# Designing a minibinder against a DjlA N-terminal domain protein

A binder at this site had to solve two chemical problems at once. The target, a co-chaperone DjlA N-terminal domain-containing protein from Bacteroidota, presented helices with many acidic side chains alongside aromatic and aliphatic ones. Carboxylates are costly to strip of water unless they gain a polar partner, whereas nonpolar groups benefit from being covered.

Target sequence: MSTSPKGRSIKLEHFANLVALAYSDNFLDEQEQAFLSERAEEYGLPADEVQKLIKTADELKFIVPLNEEEKEEQLSDIVYMAMIDGDVHEKEYQLCLAIAEKLGFRKKDLDYVIELTKKLWS

Starting binder, 65 residues: MDDDREIIRDLRIILRILHRLMIRIARYMNRNGENDEELESIMEVLADLRRELMKMLYELREREQ

Predicted structure:
């Protein structure tokens, strides 16, 4: 169904996976939407595309990339987004862990990237 | 000179890509088990650049308030 020319929207795909997982059937109150929009802005995404994704969150499906390199990129990107304030909050960690496991990573793989990010940013 | 919002947007983009690059280089160095002096030197330059870009981002965000 989908086409292959998605290089331009890879960053948007990573955010869409975050929205899909965070939605969890009833996760769309105004505060949660504002939270997701704020993170998308820090991720550098255009506001109109973000609003569109949040509005259709119930229709989003988590898409696992076939390419191992894209899986590693997505892991790095979600860690960056979670740590932009300098630390990982518990809710954000659990979401990152859920994404990492869906991508085929283990908890230790996620923890390694988090610790590495902390060292690189200190 | 230019719109602070456009500069802030570009800074956020480059910082994200810089993080990804630094993680990739660190993983490469760790996976191979050998130390590459050129890669270590590059990582130091990238870390310095990250610190300067973060400073600029914070200063511009404060001015937008």
């Amino acid at each position: 169904m989908s086409t292959s020319p998605k290089g331009r929207s890879i960053k948007l795909e990573h955010f869409a996976n975050l929205v899909a997982l965070a939605y969890s059937d009833n996760f769309l109150d105004e505060q949660e939407q504002a939270f997701l929009s704020e993170r998308a802005e820090e991720y550098g995404l255009p506001a109109d595309e973000v609003q569109k994704l949040i509005k259709t969150a119930d229709e989003l499906k988590f898409i696992v990339p076939l390419n191992e390199e894209e899986k590693e990129e997505q892991l790095s990107d979600i860690v960056y987004m979670a740590m932009i304030d300098g630390d990982v909050h518990e809710k954000e960690y659990q979401l990152c862990l859920a994404i990492a496991e869906k991508l085929g990573f283990r908890k230790k793989d996620l923890d390694y990237v988090i610790e590495l990010t902390k060292k690189l940013w200190s | 000179m230019d719109d602070d919002r456009e500069i802030i947007r570009d800074l956020r983009i480059i910082l994200r890509i810089l993080h990804r690059l630094m993680i990739r280089i660190a993983r490469y160095m760790n996976r191979n088990g050998e130390n590459d002096e050129e890669l270590e030197s590059i990582m130091e330059v990238l870390a310095d650049l990250r610190r300067e870009l973060m400073k600029m981002l914070y200063e511009l965000r404060e001015r937008e308030q």

All structures and shifts in binding described here were computed, and none was confirmed by measurement.

The binder's first helix initially made most of the contacts, with H19 against target S76, Y80, T117 and W121, and R20, R24 and R27 paired with target carboxylates. Its second helix reached target L120 and W121. Each new design was built from the best so far, called the working design.

Design 1. L15->A and R20->N in the binder's first helix produced looser predicted binding than the working design. L15 had only grazed target Y80, while R20 had lain against target E73 and formed a salt bridge with D77. The variant could not be placed reliably. Losing the charge was a plausible cause, but the two changes were not separated.

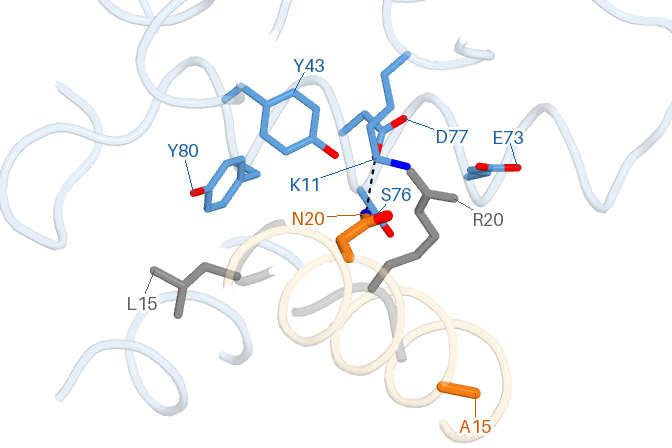
R20->N and L15->A near target E73, D77 and Y80, with old side chains in gray, new ones in orange and target residues in blue. Here and below, any dashes link polar atoms that lie close in one sampled model; the text counts only contacts that most of the models share.

Design 2. The A26->P and R50->E variant was predicted to be impaired in binding. A26 had rested on target L116, and R50, in the second helix, on target W121. No dependable arrangement emerged. Proline could have distorted the first helix, and glutamate could have been unwelcome beside an aromatic ring on an acidic target.

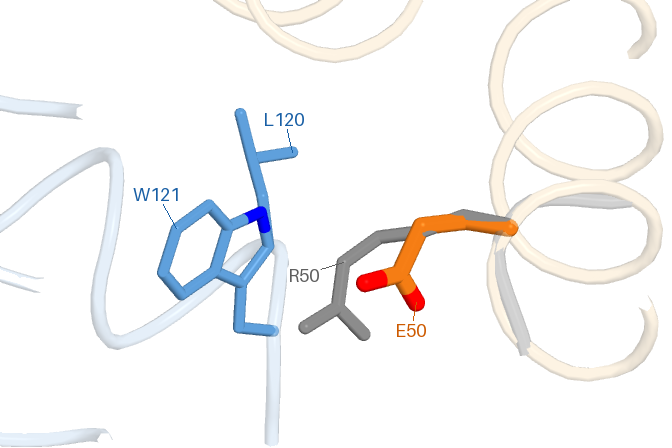
R50->E beside target L120 and W121, with the variant laid onto the earlier design's pose.

Design 3. In models of the complex, the R24->A and M43->S variant bound less favorably than the working design. R24 had formed salt bridges from the first helix to target E69 and E73, and M43 had covered target L120 from the second. The new contacts were uncertain, but both replacements were probably too short to fill those roles.

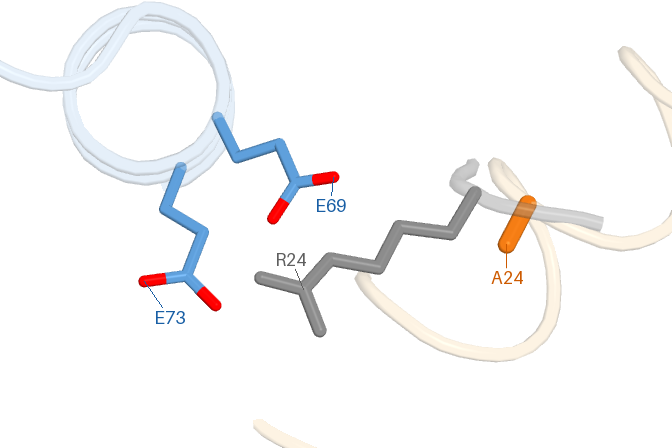
R24->A with target E69 and E73.

Design 4. Next to the working design, the R24->I and R50->Q variant was expected to bind worse. Isoleucine could not replace the ion pairs with target E69 and E73, and glutamine offered target W121 a shorter, neutral side chain. With no trustworthy model of this complex, the loss of positive charge remained only a likely explanation.

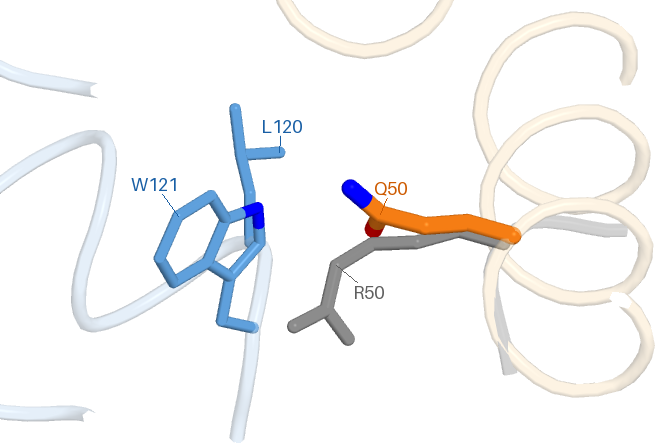
R50->Q near target L120 and W121, with the variant superimposed on the earlier design's pose.

Design 5. R12->N with R20->K amounted to a predicted setback. R12, in the first helix, had leaned on target E42, and neither new residue could be located with confidence. Lysine kept the charge facing target D77, so arginine's reach and hydrogen-bonding geometry may have mattered, or the cost may have come from position 12.

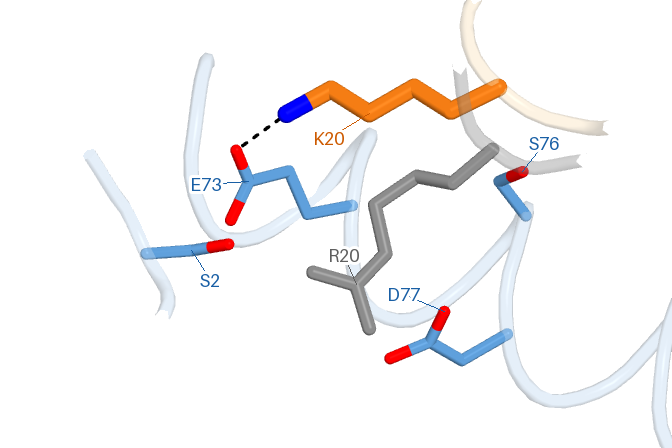
R20->K among target E73, S76 and D77.

Design 6. L15->R and R20->F led to a loss of predicted affinity. The pair put a charge where leucine had brushed target Y80, and a nonpolar ring where arginine had met target E73 and D77. The binding geometry was unresolved, but phenylalanine seemed a poor partner for those carboxylates.

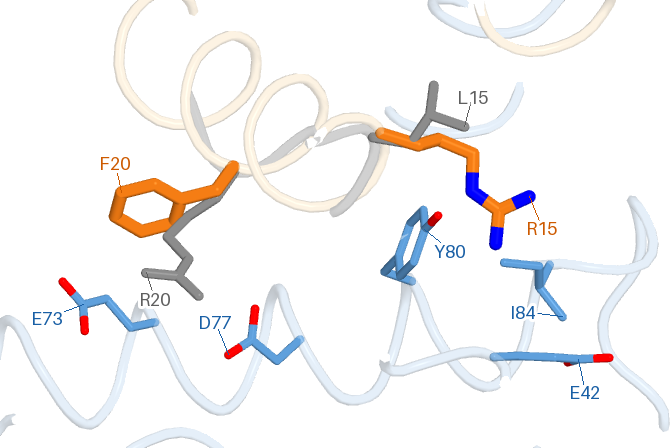
R20->F and L15->R near target E73, D77 and Y80, with the variant overlaid on the earlier design's pose.

Design 7. R12->K and R20->H gave looser computed binding than the working design. The arginines had contacted target E42, E73 and D77, and their replacements had no reliable placement. Histidine, short and mostly neutral, was unlikely to sustain the bridge to D77, although position 12 again clouded the comparison.

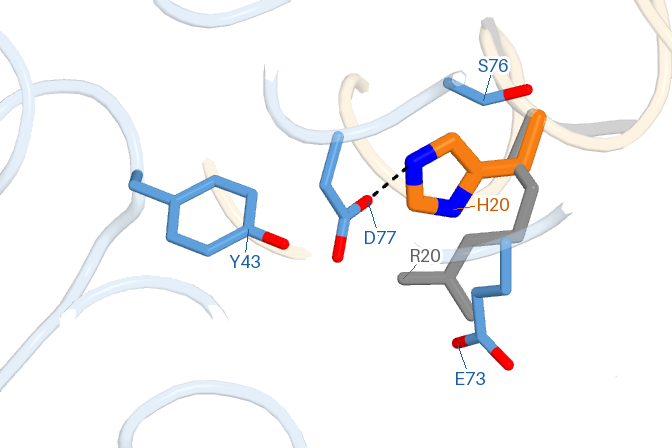
R20->H with target Y43, E73, S76 and D77.

Design 8. With R50->W alone, predicted binding improved. Arginine had lain against only target W121, whereas tryptophan spread over Y80, L120 and W121, suggesting that its broad ring covered this nonpolar patch more fully. Binder R51 also gained hydrogen bonds to the backbone of target K119 and L120. The gain came even though binder H19 lost contact with W121 and binder R20 lost its bridge to D77. This became the working design.

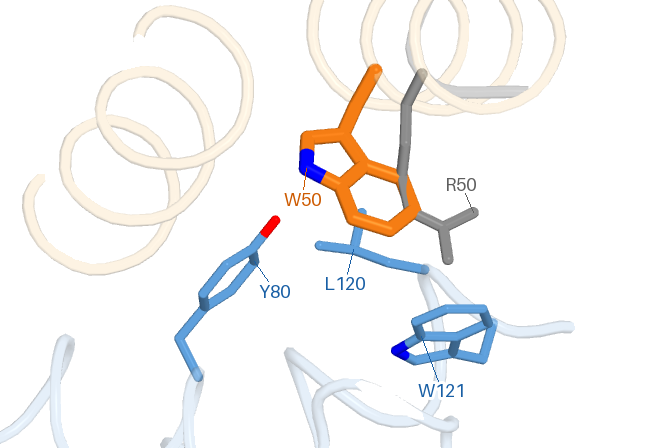
R50->W with target Y80, L120 and W121.

Design 9. In the modelled complex, the A26->L and R27->K variant bound far less favorably than the new working design. Both original first-helix residues had contacted target Y112, and A26 had also made a backbone hydrogen bond to it and touched target L116. No clear arrangement was found. Leucine may have crowded this close approach, though the lysine could also have contributed.

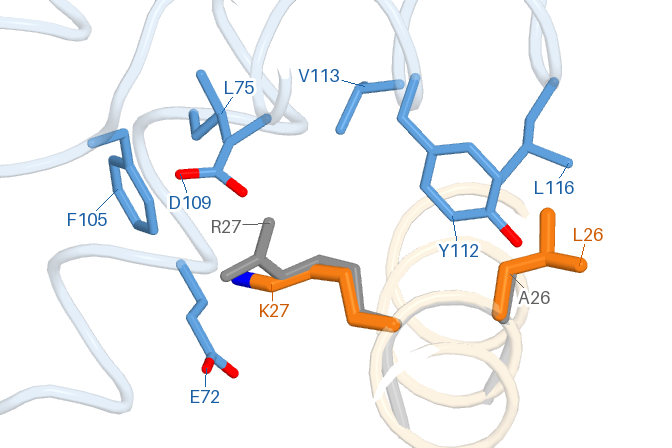
R27->K and A26->L near target E72, D109, Y112 and L116, with the variant laid onto the earlier design's pose.

Design 10. Beside the working design, the R16->N and A26->I variant was predicted to bind far worse. R16, in the first helix, had contacted target K11 and Y43 despite sharing the lysine's charge. Asparagine removed that charge, but the variant could not be positioned reliably. Bulk at position 26 was again a suspect, although it was not tested alone.

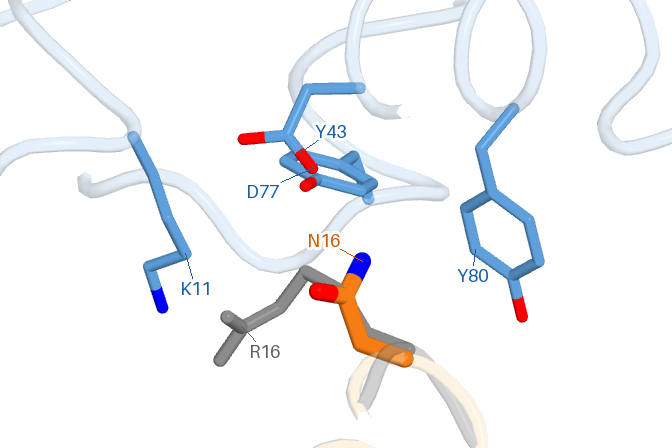
R16->N near target K11, Y43 and Y80, with the variant superimposed on the earlier design's pose.

Design 11. R27->V with W50->N was a computed setback. The pair replaced the arginine resting on target Y112 and the ring covering target Y80, L120 and W121. The resulting contacts were unknown, but a small polar asparagine probably gave up the coverage that tryptophan had supplied.

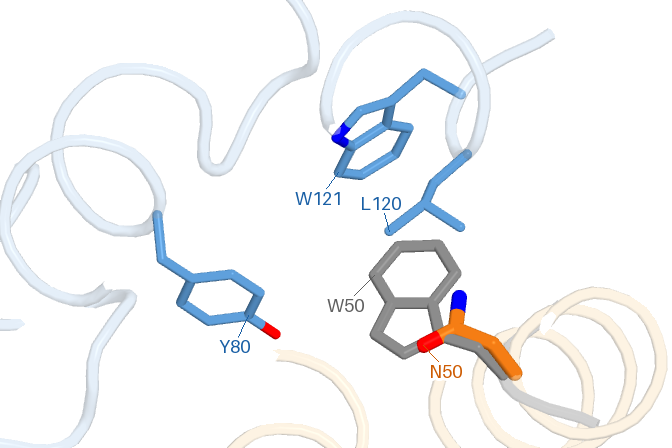
W50->N near target Y80, L120 and W121, with the variant overlaid on the earlier design's pose.

Design 12. R12->K alone lowered predicted affinity. R12 had no persistent contact in the working design, and lysine only skimmed target E42. Binder R16 gained a salt bridge to target E42 while trading proximity to target K11 for another like charge, R39, and binder R27 paired with target E68. These contacts did not explain the loss.

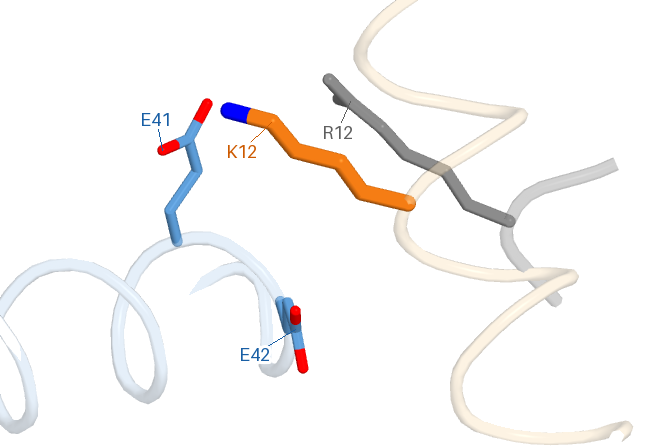
R12->K beside target E41 and E42.

Design 13. R16->I and M43->L produced tighter predicted binding than the working design. Isoleucine settled against target Y80, where arginine had instead touched Y43 and the like-charged K11. Binder R20 regained its bridge to target D77, and binder R27 formed one with target D109. Neither residue at position 43 held a steady contact, so relief of repulsion and nonpolar packing at 16 offered the more direct, though unproven, explanation. Both changes were carried forward.

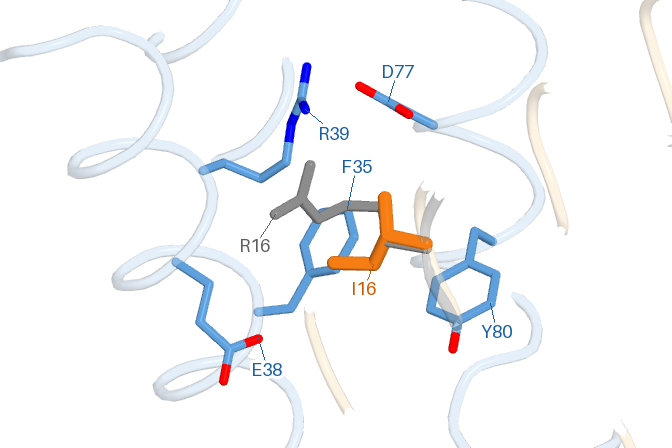
R16->I near target R39, D77 and Y80, with the old binder laid onto the new pose.

Design 14. For the E6->R and I13->D variant, computed binding improved. Within the first helix, I13 had lacked a lasting partner, whereas aspartate formed a salt bridge with target K11. Position 6 made no steady contact before or after, and binder A26 regained its backbone hydrogen bond to target Y112. The new ion pair plausibly helped, but was not isolated. Both changes entered the working design.

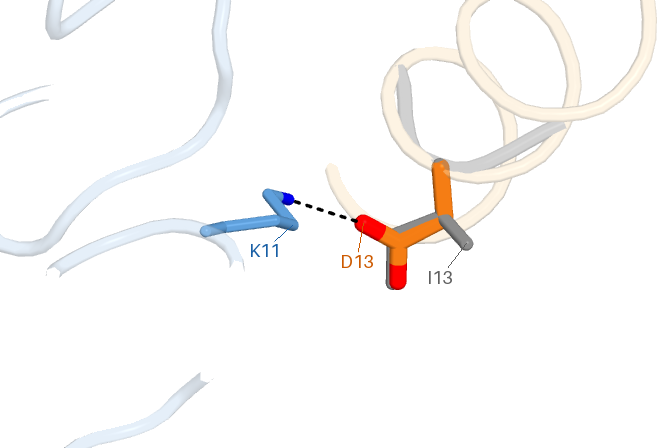
I13->D beside target K11, with the old binder superimposed on the new pose.

Design 15. Modelled with the target, the R20->S variant bound far less favorably than the working design. Arginine had bridged target E73 and D77, while serine scarcely reached E73 and S76. The binder shifted, loosening its H19 from target T117, R24 from E69 and R51 from L120, although its R27 picked up target F105. This single change suggested that R20 helped hold the whole interface in register.

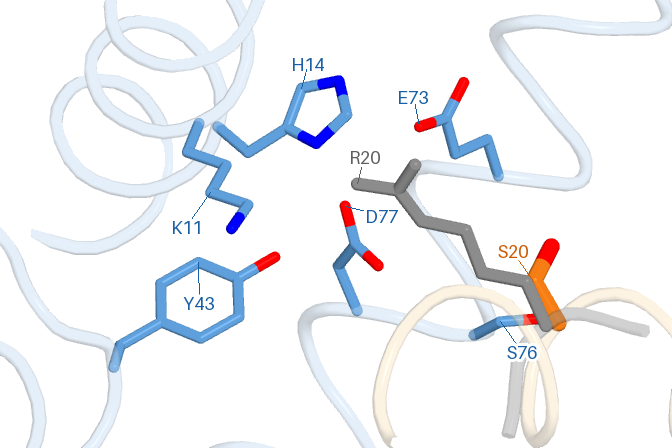
R20->S among target E73, S76 and D77.

Design 16. Next to the working design, the H19->F and R20->S variant was expected to bind far worse. It lacked both the histidine that had hydrogen-bonded to target T117 and the arginine that had paired with target E73 and D77, and its placement was uncertain. Because R20->S alone had been so costly, this said little about phenylalanine.

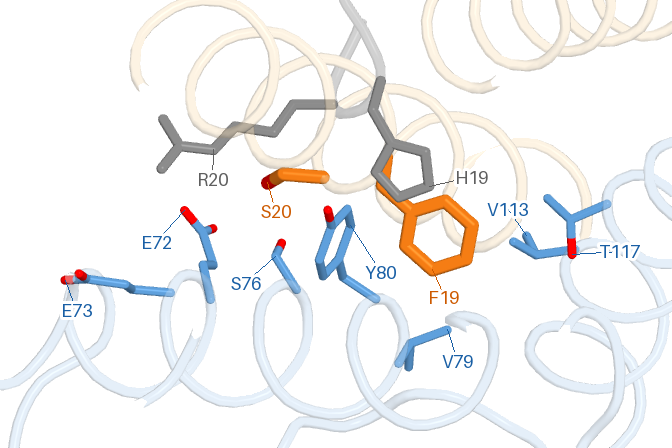
H19->F and R20->S with target E73, S76, Y80 and T117.

Design 17. H19->F with A47->N came out as a predicted setback. Phenylalanine kept the contacts with target S76, Y80 and T117 and added L120, but lost the hydrogen bond to T117. Position 47, in the second helix, only grazed L120 either way. Binder R12 gained a bridge to target E42, while binder A26 lost packing on Y112 and binder R51 lost its K119 hydrogen bond and L120 packing. Histidine's polar bond may have been worth more than the added surface, but asparagine could have shared the blame.

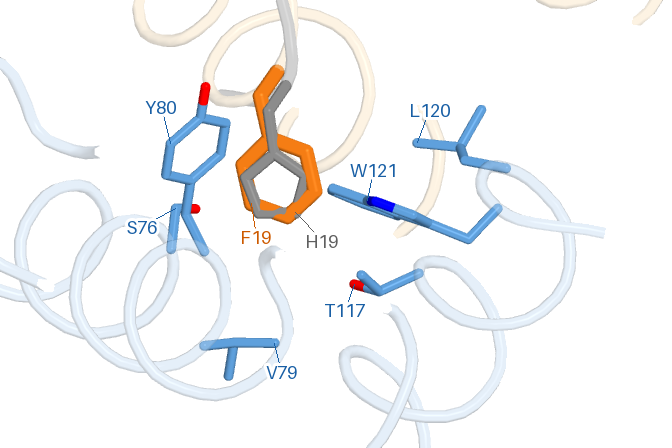
H19->F with target S76, Y80, T117 and L120.

The best overall was design 14, which carried E6->R, I13->D, R16->I, M43->L and R50->W and was predicted to bind far better than the start.

Final sequence: MDDDRRIIRDLRDILIILHRLMIRIARYMNRNGENDEELESILEVLADLWRELMKMLYELREREQ

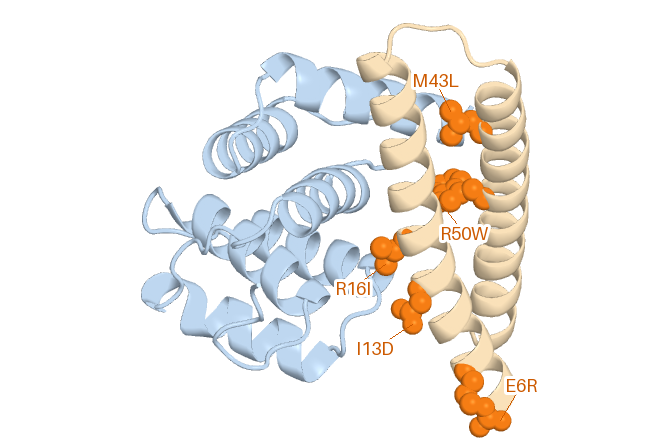
The whole final complex, with the target in pale blue, the binder in pale orange and side chains that differ from the start as orange spheres.

The predictions favored charges matched to their local partners. Binder R20, R24 and R27 met the acidic stretch of target E69, E72, E73 and D77, with the clearest evidence for arginine at 20. Arginine was also preferred to lysine at binder position 12, which in the final model paired with target E41. Near target K11, the favored designs instead carried an acid at 13 and a nonpolar residue at 16, each introduced alongside another change.

For packing, the predictions favored a large aromatic at binder position 50 over target Y80, L120 and W121, with binder M22 and I23 retained against target L120, V113 and L116. Paired changes pointed less firmly to a hydrogen-bonding histidine at 19 and a small alanine at 26. The choices to avoid, on this evidence, were replacing R20, stripping the charge from 24, putting bulk or proline at 26, and placing a small polar or acidic side chain at 50.